Substitutions in a nanobody against the Proteinivorax ribonuclease P protein

The starting design is a 113-residue nanobody that sets all three of its CDR loops against the ribonuclease P protein component from Proteinivorax. Every structure here is a model, and every verdict on binding is a prediction drawn from the modeled interface, not a measurement. Residues are numbered sequentially along each chain, with no antibody numbering scheme.

Target sequence: MANFLPLKKDSEFRHIYKVGFSKATKHLVVYCIKNDDNNRLPRIGFVASKKIGNAVVRNRYRRLMKEALKTVNEFSGYDLIVLARPRIVKADFKTICKDVNFLLKRQNIFR

Starting nanobody: QVQLQESGGGLVQPGGSLRLSCAASGTDFDVDEMGWYRQAPGKERELVASITFLGVTKYAESVEGRFTISRDNVKNTLYLQMNSLKPEDTAMYYCRDVFDESWGQGTQVTVSS

In CDR1, the binder's Asp30 and Asp32 form salt bridges with target Lys51 and Arg85, and its Glu33 hydrogen-bonds to target Tyr31. Binder Asp28 and Val31 rest on target Pro86, and Val31 also meets Lys51. CDR2 runs along a target helix bearing Arg14, Tyr17 and Lys18, while its Phe53 reaches target Leu83. From CDR3, Phe99 lies on the target's strand residues Ser22, Ala24 and Val29. Each step below changes the best design so far, called the reference, and is compared with it.

The first step combines D32E and E33L, and is predicted to be harmful. The longer Glu32 gives up the salt bridge to target Arg85 and settles against Ser49 and Leu83, hydrogen-bonding to the serine. Leu33 cannot make the glutamate's hydrogen bond to target Tyr31 and hardly reaches it. Either loss could be responsible, and the starting design remains the reference.

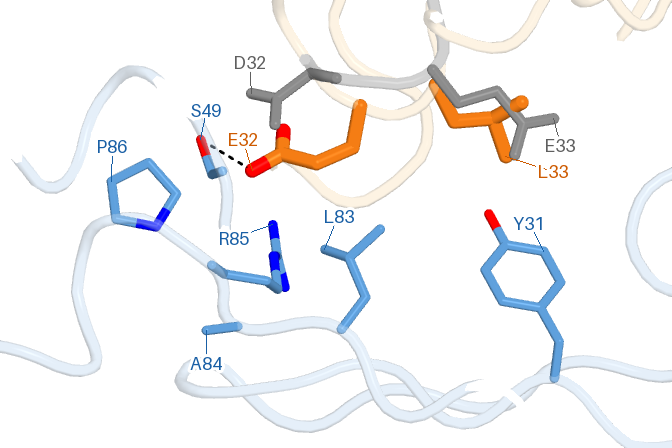
D32E and E33L near target Tyr31, Ser49, Leu83 and Arg85, with old side chains in gray, new ones in orange and target residues in blue. The close-ups each come from a single predicted structure, whose polar contacts are dashed; a bond that most other predictions lack is treated as absent in the text.

Next come F53Y and K58R, which together are predicted to be helpful. Tyr53 keeps the phenylalanine's contact with target Leu83 and adds both packing and a hydrogen bond with Tyr17. Where Lys58 simply lay against target Lys18, Arg58 hydrogen-bonds to the backbone of Tyr17, Lys18 and Gly20. A guanidinium group can donate to several carbonyls at once, which suits the place where this helix gives way to a loop. The credit cannot be divided, and both substitutions enter the reference.

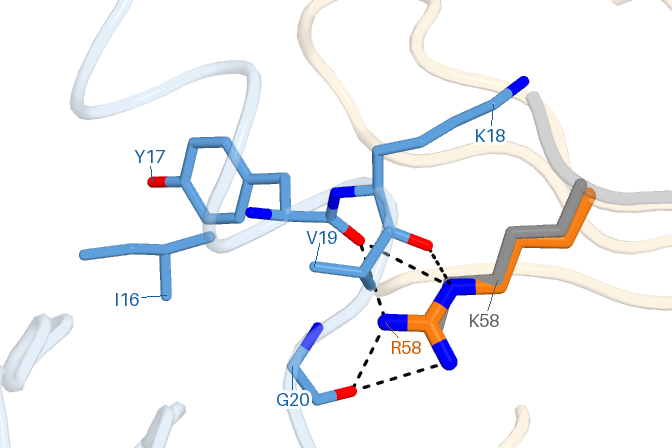
K58R beside target Tyr17, Lys18, Val19 and Gly20.

With V56I and T57Y, the prediction is that the pair is very harmful. Ile56 covers target Arg14, Tyr17 and Lys18 just as valine did, and Tyr57 retains the backbone hydrogen bond to Lys18. The losses appear nearby, where binder Thr52 and Tyr53 both come away from target Tyr17. The added bulk may disturb how CDR2 sits on the helix. Neither substitution is kept.

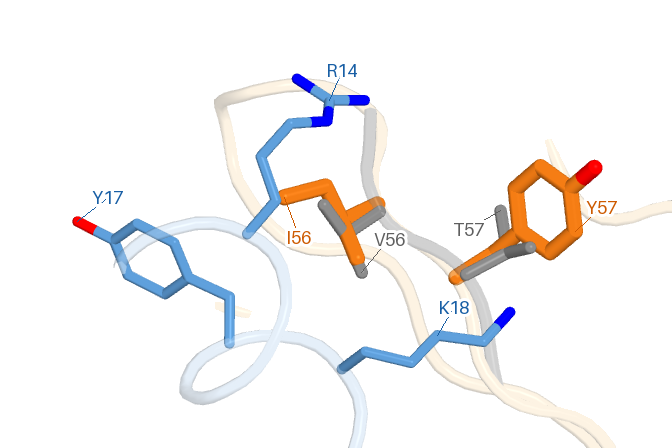
V56I and T57Y with target Arg14, Tyr17 and Lys18.

D30K together with Y53H is also predicted to be harmful. Asp30 had a salt bridge with target Lys51, whereas Lys30 brings a like charge and finds no stable partner. The smaller His53 only grazes target Tyr17, losing the tyrosine's hydrogen bond there and its contact with Leu83. Both are plausible costs, and the reference stands.

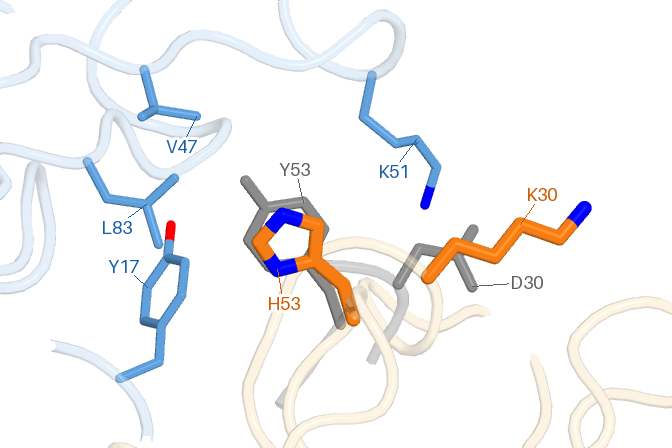
Y53H and D30K with target Tyr17, Val47, Lys51 and Leu83.

On its own, F99L is predicted to be very harmful. Phe99 spreads its ring over target Ser22, Ala24 and Val29, but with leucine the model reaches no reliable binding arrangement, so there are no new contacts to interpret. The likely reading is that this patch of small side chains needs a broad, flat cover, and that being hydrophobic is not enough. Phe99 stays.

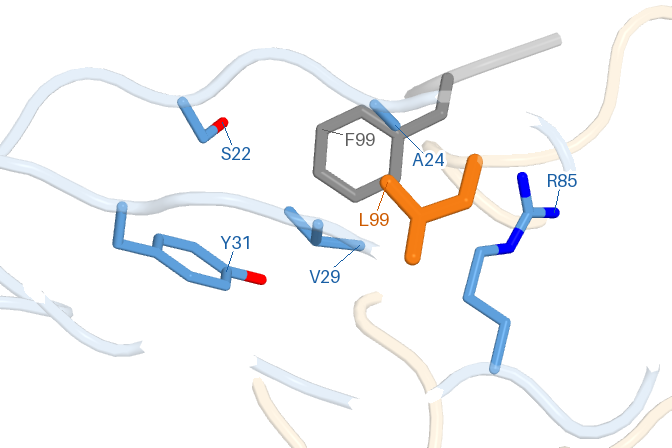
The site of F99L, with target Ser22, Ala24, Val29 and Tyr31.

The following step, R58L, is predicted to be strongly harmful. Leucine has no side-chain donors, so the hydrogen bonds to the backbone of target Tyr17, Lys18 and Gly20 vanish, leaving a faint contact with Lys18. Binder Tyr53 loses its hold on Tyr17 as well. This suggests that the arginine helps seat the whole loop, and it is retained.

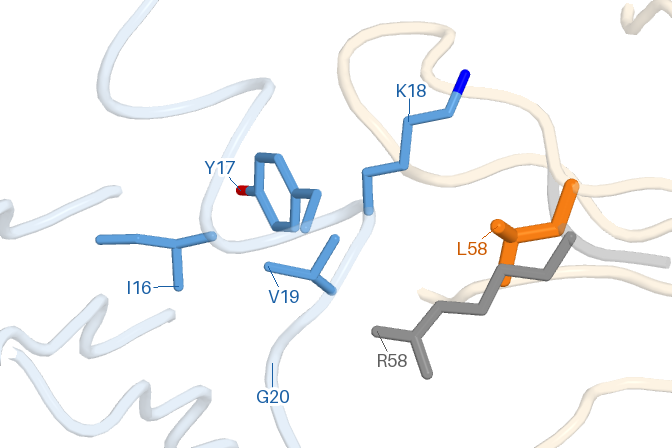
R58L beside target Tyr17, Lys18 and Gly20.

For D28L, the predicted effect is harmful. In the current reference, Asp28 forms salt bridges with target Arg85 and Arg87 while resting on Pro86. Leucine preserves only the proline contact. A carboxylate seems better suited than a hydrocarbon to this basic edge of the site, and the substitution is dropped.

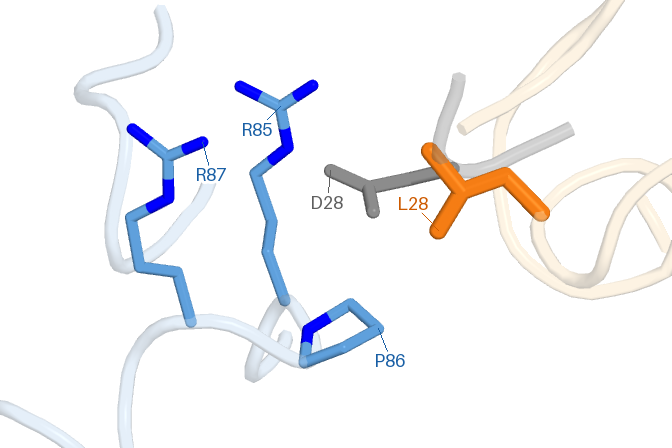
D28L beside target Arg85, Pro86 and Arg87.

D32N is predicted to be helpful. Asparagine is about the size of aspartate but neutral, and the salt bridge to target Arg85 dwindles to a marginal contact. Elsewhere, binder Asp28 pairs with target Lys51, Glu101 pairs with target Arg106, and Phe99 reaches target Leu83. Against that, binder Tyr53 leaves target Tyr17 and Leu54 loses its backbone hydrogen bond to target Arg14. The local contacts do not explain the gain, which may come from the wider resettling. Asn32 joins Tyr53 and Arg58 in the reference.

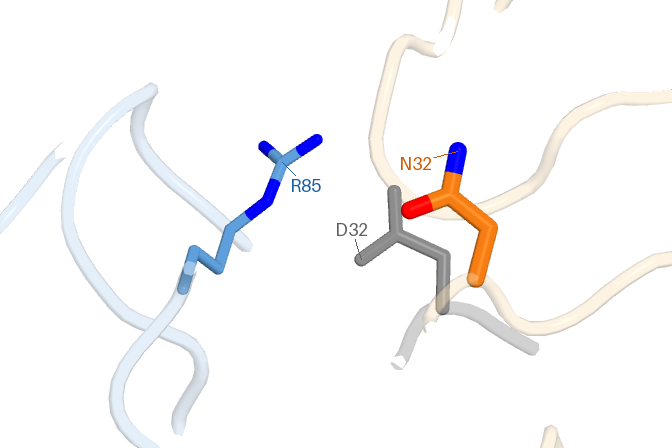
D32N beside target Arg85.

Pairing N32D with V56Q is predicted to be very harmful. In the reference, Asn32 sits at the fringe of target Arg85, and Val56 lies on target Tyr17 and Lys18. The variant restores a charge at one position and puts a longer, polar side chain at the other. No dependable pose emerges, so contacts cannot apportion the blame. The reference is unchanged.

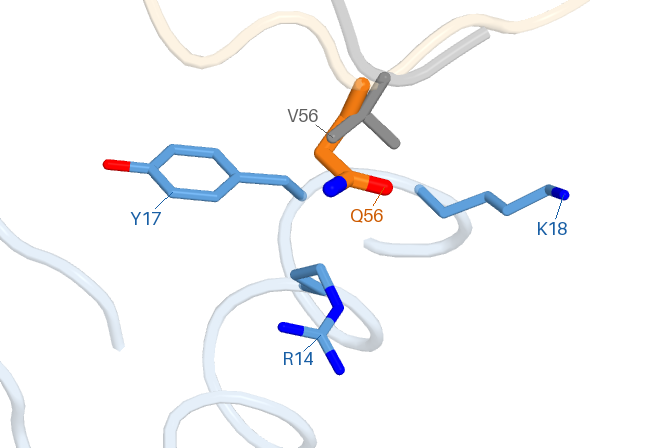
The site of V56Q, with target Arg14, Tyr17 and Lys18.

E33I and T52F make another step that is predicted to be very harmful. Ile33 loses the hydrogen bond to target Tyr31 and only brushes it and Ser22. Phe52 extends the threonine's contact with target Tyr17 to Tyr31, but binder Val31 lifts off target Lys51 and Pro86, and Asp28 switches from Lys51 to Arg85. The large ring may gain contact at the expense of CDR1, though the missing hydrogen bond could matter as much. Both are discarded.

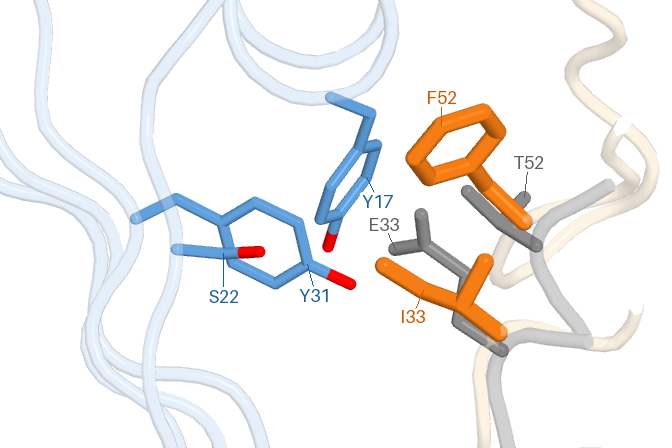
T52F and E33I with target Tyr17, Ser22 and Tyr31.

R58K and F99Y, applied together, are predicted to be strongly harmful. Lys58 holds the backbone of target Tyr17 alone, where arginine also held Lys18 and Gly20. Tyr99 hydrogen-bonds to target Ser22 and stays on Ala24 and Val29, but loses the contacts Phe99 has in this reference with Tyr31, Leu83 and Arg85. The nanobody shifts, breaking the salt bridges from its Asp28 and Asp30 to target Lys51. Two conservative changes thus alter the pose, with neither isolated as the cause, and Arg58 and Phe99 remain.

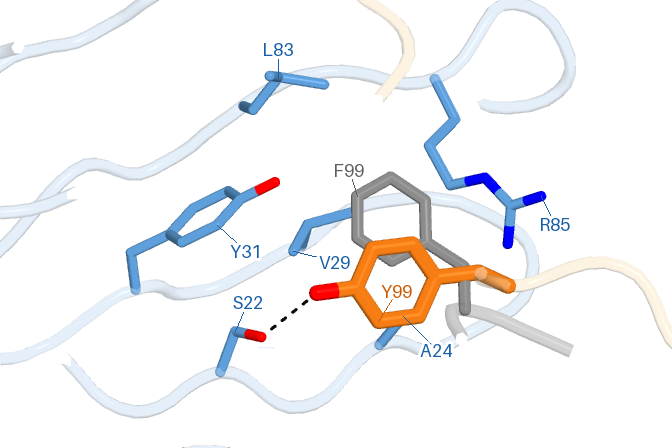
F99Y with target Ser22, Ala24, Val29, Tyr31, Leu83 and Arg85.

The step that introduces V31I and T52A is predicted to be helpful. One extra carbon lets Ile31 add target Ser49 and Leu83 to the valine's contacts with Lys51 and Pro86. Ala52 withdraws from target Tyr17, hardly touching it or Tyr31. Binder Tyr53 now lies on target Tyr17 and Ser49 in place of Leu83, and Leu54 leaves Tyr17 but regains its backbone hydrogen bond to target Arg14. Binder Asp28 loses its salt bridge to Lys51. Fuller packing in CDR1 and more room in CDR2 could each contribute, and both substitutions are carried forward.

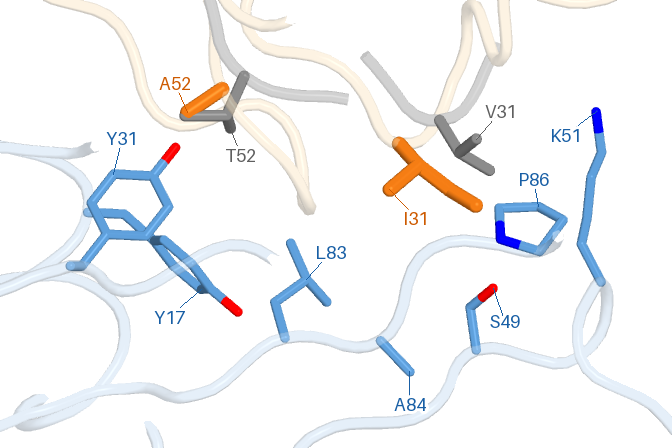
V31I and T52A with target Tyr17, Tyr31, Ser49, Lys51, Leu83 and Pro86.

E33K with V56Q is predicted to be harmful. Lys33 exchanges the hydrogen bond to target Tyr31 for one to Ser22, and brings positive charge to an already basic site. Gln56 touches the same target residues as valine, Arg14, Tyr17 and Lys18. CDR2 nevertheless appears to loosen, since Leu54 loses its bond to Arg14 and Arg58 loses its bonds to the backbone of Tyr17 and Lys18. The pair is not adopted.

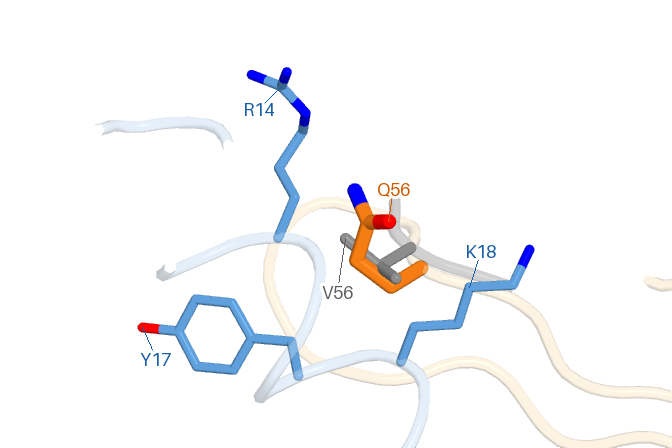
V56Q with target Arg14, Tyr17 and Lys18.

N32D and V56Q are then tried on the reference that carries Ile31 and Ala52, and are predicted to be harmful. This time there is a pose to read. Asp32 restores the salt bridge to target Arg85, and Gln56 keeps the valine's three partners on the helix. Binder Phe99 gains target Ser22 and loses Tyr31. These small exchanges offer no clear explanation, but regaining a salt bridge does not make the pair an improvement. The reference holds.

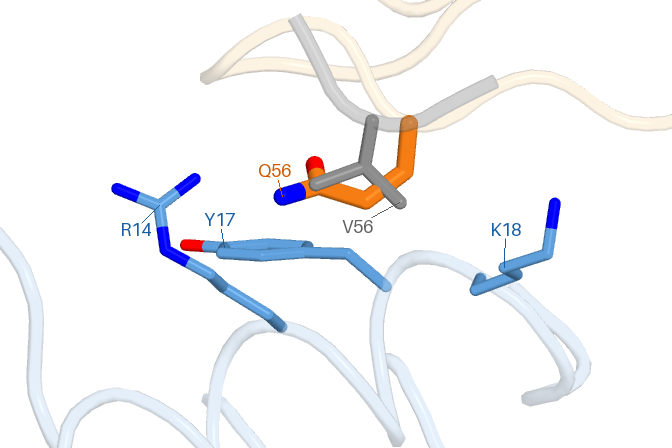
V56Q beside the target helix residues Arg14, Tyr17 and Lys18.

Taken alone, V56Q is predicted to be very harmful. Glutamine again contacts target Arg14, Tyr17 and Lys18, while binder Glu33 loses its hydrogen bond to target Tyr31. The contacts hardly account for so large a drop. Compact, nonpolar valine may simply fit the ring and hydrocarbon stems of these helix residues better. Because V56Q does more damage alone than with either partner on this reference, those two steps say little against Lys33 or Asp32. Val56 is kept.

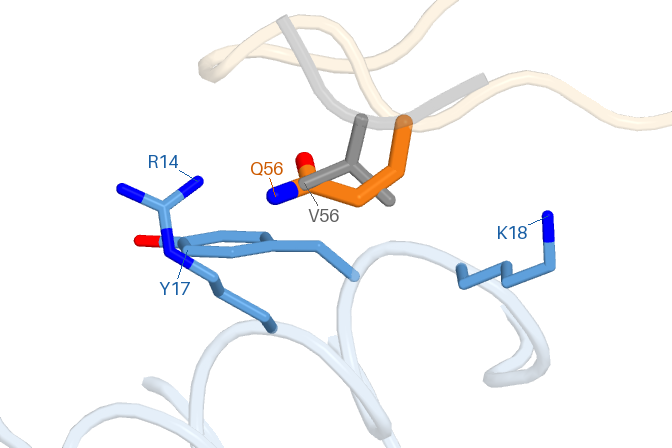
V56Q against target Arg14, Tyr17 and Lys18.

L54D, too, is predicted to be very harmful. Leu54 hydrogen-bonds to target Arg14 through its backbone, whereas Asp54 forms a salt bridge with that arginine and touches Tyr17. Binder Tyr53 moves off target Tyr17 and onto Leu83. The new charge pair may not repay the cost of stripping water from a carboxylate, and target Asp10 nearby could repel it. Leucine stays.

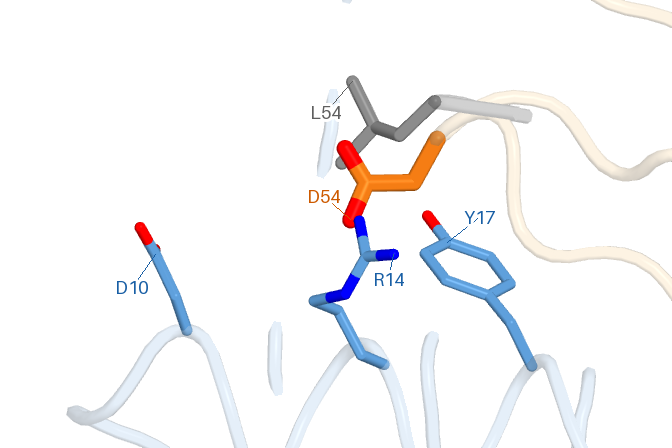
L54D with target Asp10, Arg14 and Tyr17.

The combination of D28P and Y53D is predicted to be harmful. Pro28 rests on target Pro86 as the aspartate does in this reference, though it constrains the loop backbone. Asp53 hydrogen-bonds to target Tyr17 and stays against it, but lacks the tyrosine's reach to Val47 and Ser49. Binder Ile31 also loses target Lys51. Trading a ring for a short acid on a largely nonpolar patch is a plausible cost, but the proline may share the blame. Neither is retained.

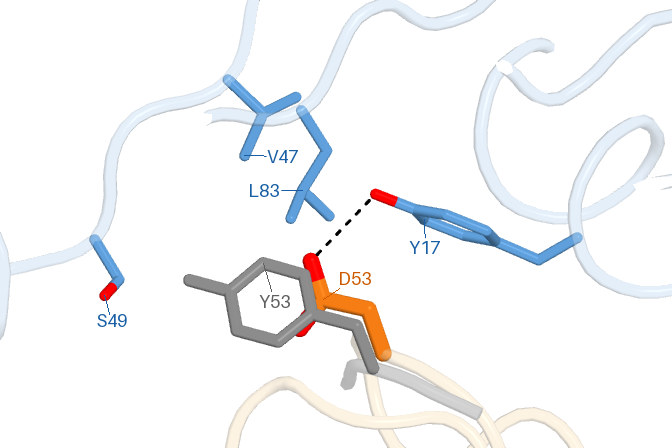
Y53D with target Tyr17, Val47, Ser49 and Leu83.

I31L is predicted to be harmless, leaving the design about level with the reference. Leu31 keeps target Leu83 and Pro86 but gives up the isoleucine's contacts with Ser49 and Lys51. Meanwhile binder Phe99 gains target Leu83, and Glu101 forms a salt bridge with target Arg106, which may offset the loss. With no clear advantage to leucine, Ile31 remains.

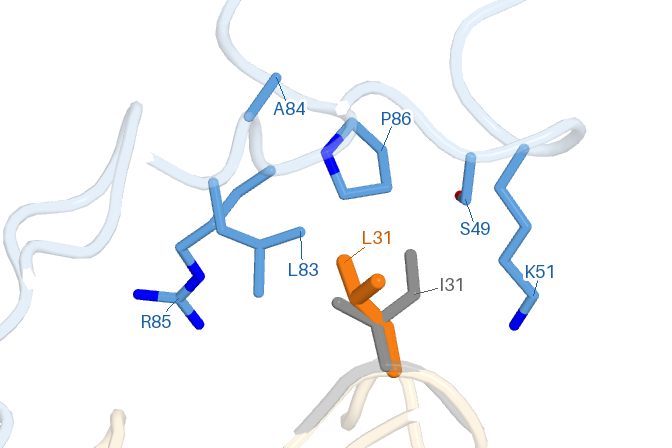
I31L with target Ser49, Lys51, Leu83 and Pro86.

The best design overall carries V31I, D32N, T52A, F53Y and K58R. It is predicted to bind far better than the starting nanobody, and its interface is modeled with confidence.

Final nanobody: QVQLQESGGGLVQPGGSLRLSCAASGTDFDINEMGWYRQAPGKERELVASIAYLGVTRYAESVEGRFTISRDNVKNTLYLQMNSLKPEDTAMYYCRDVFDESWGQGTQVTVSS

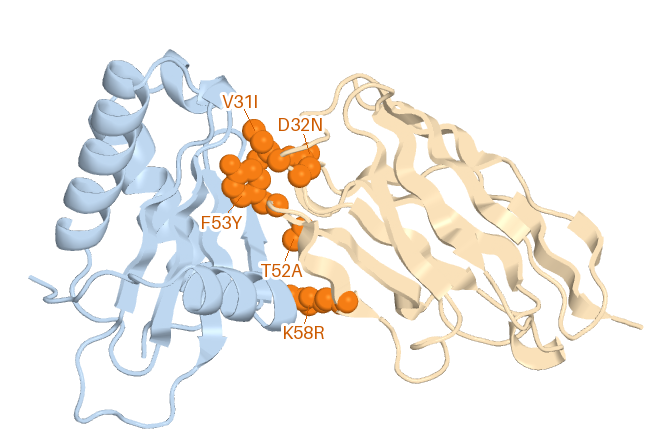
The whole final complex, with the target in pale blue, the binder in pale orange and the side chains that differ from the start as orange spheres.

Against this target, the predictions favor close packing and backbone hydrogen bonds over added charge pairs. The clearest support is for binder Phe99 over target Ala24, Val29 and Tyr31, Arg58 bonding to the target backbone at Tyr17, Lys18 and Gly20, and Val56 lying on the target helix. Leu54 beside target Arg14 is much preferred to an acid. At binder position 31, isoleucine or leucine serves against target Leu83 and Pro86. Tyrosine at 53, spanning target Tyr17, Val47 and Ser49, and a small residue at 52 are also favored, though each was tested only in pairs.

Acidic residues are favored selectively. The best design keeps Asp28 by target Pro86, Asp30 on Lys51, Glu33 on Tyr31 and Asp100 on Arg85, yet neutral asparagine came out ahead in the one isolated comparison at binder position 32. The substitutions to avoid are leucine at binder positions 28, 58 or 99, aspartate at 54 and glutamine at 56, with weaker evidence against extra bulk at 52, 56 and 57. Above all, the predictions favor judging a substitution by how the whole interface settles, since a new salt bridge or hydrogen bond often accompanies a poorer design.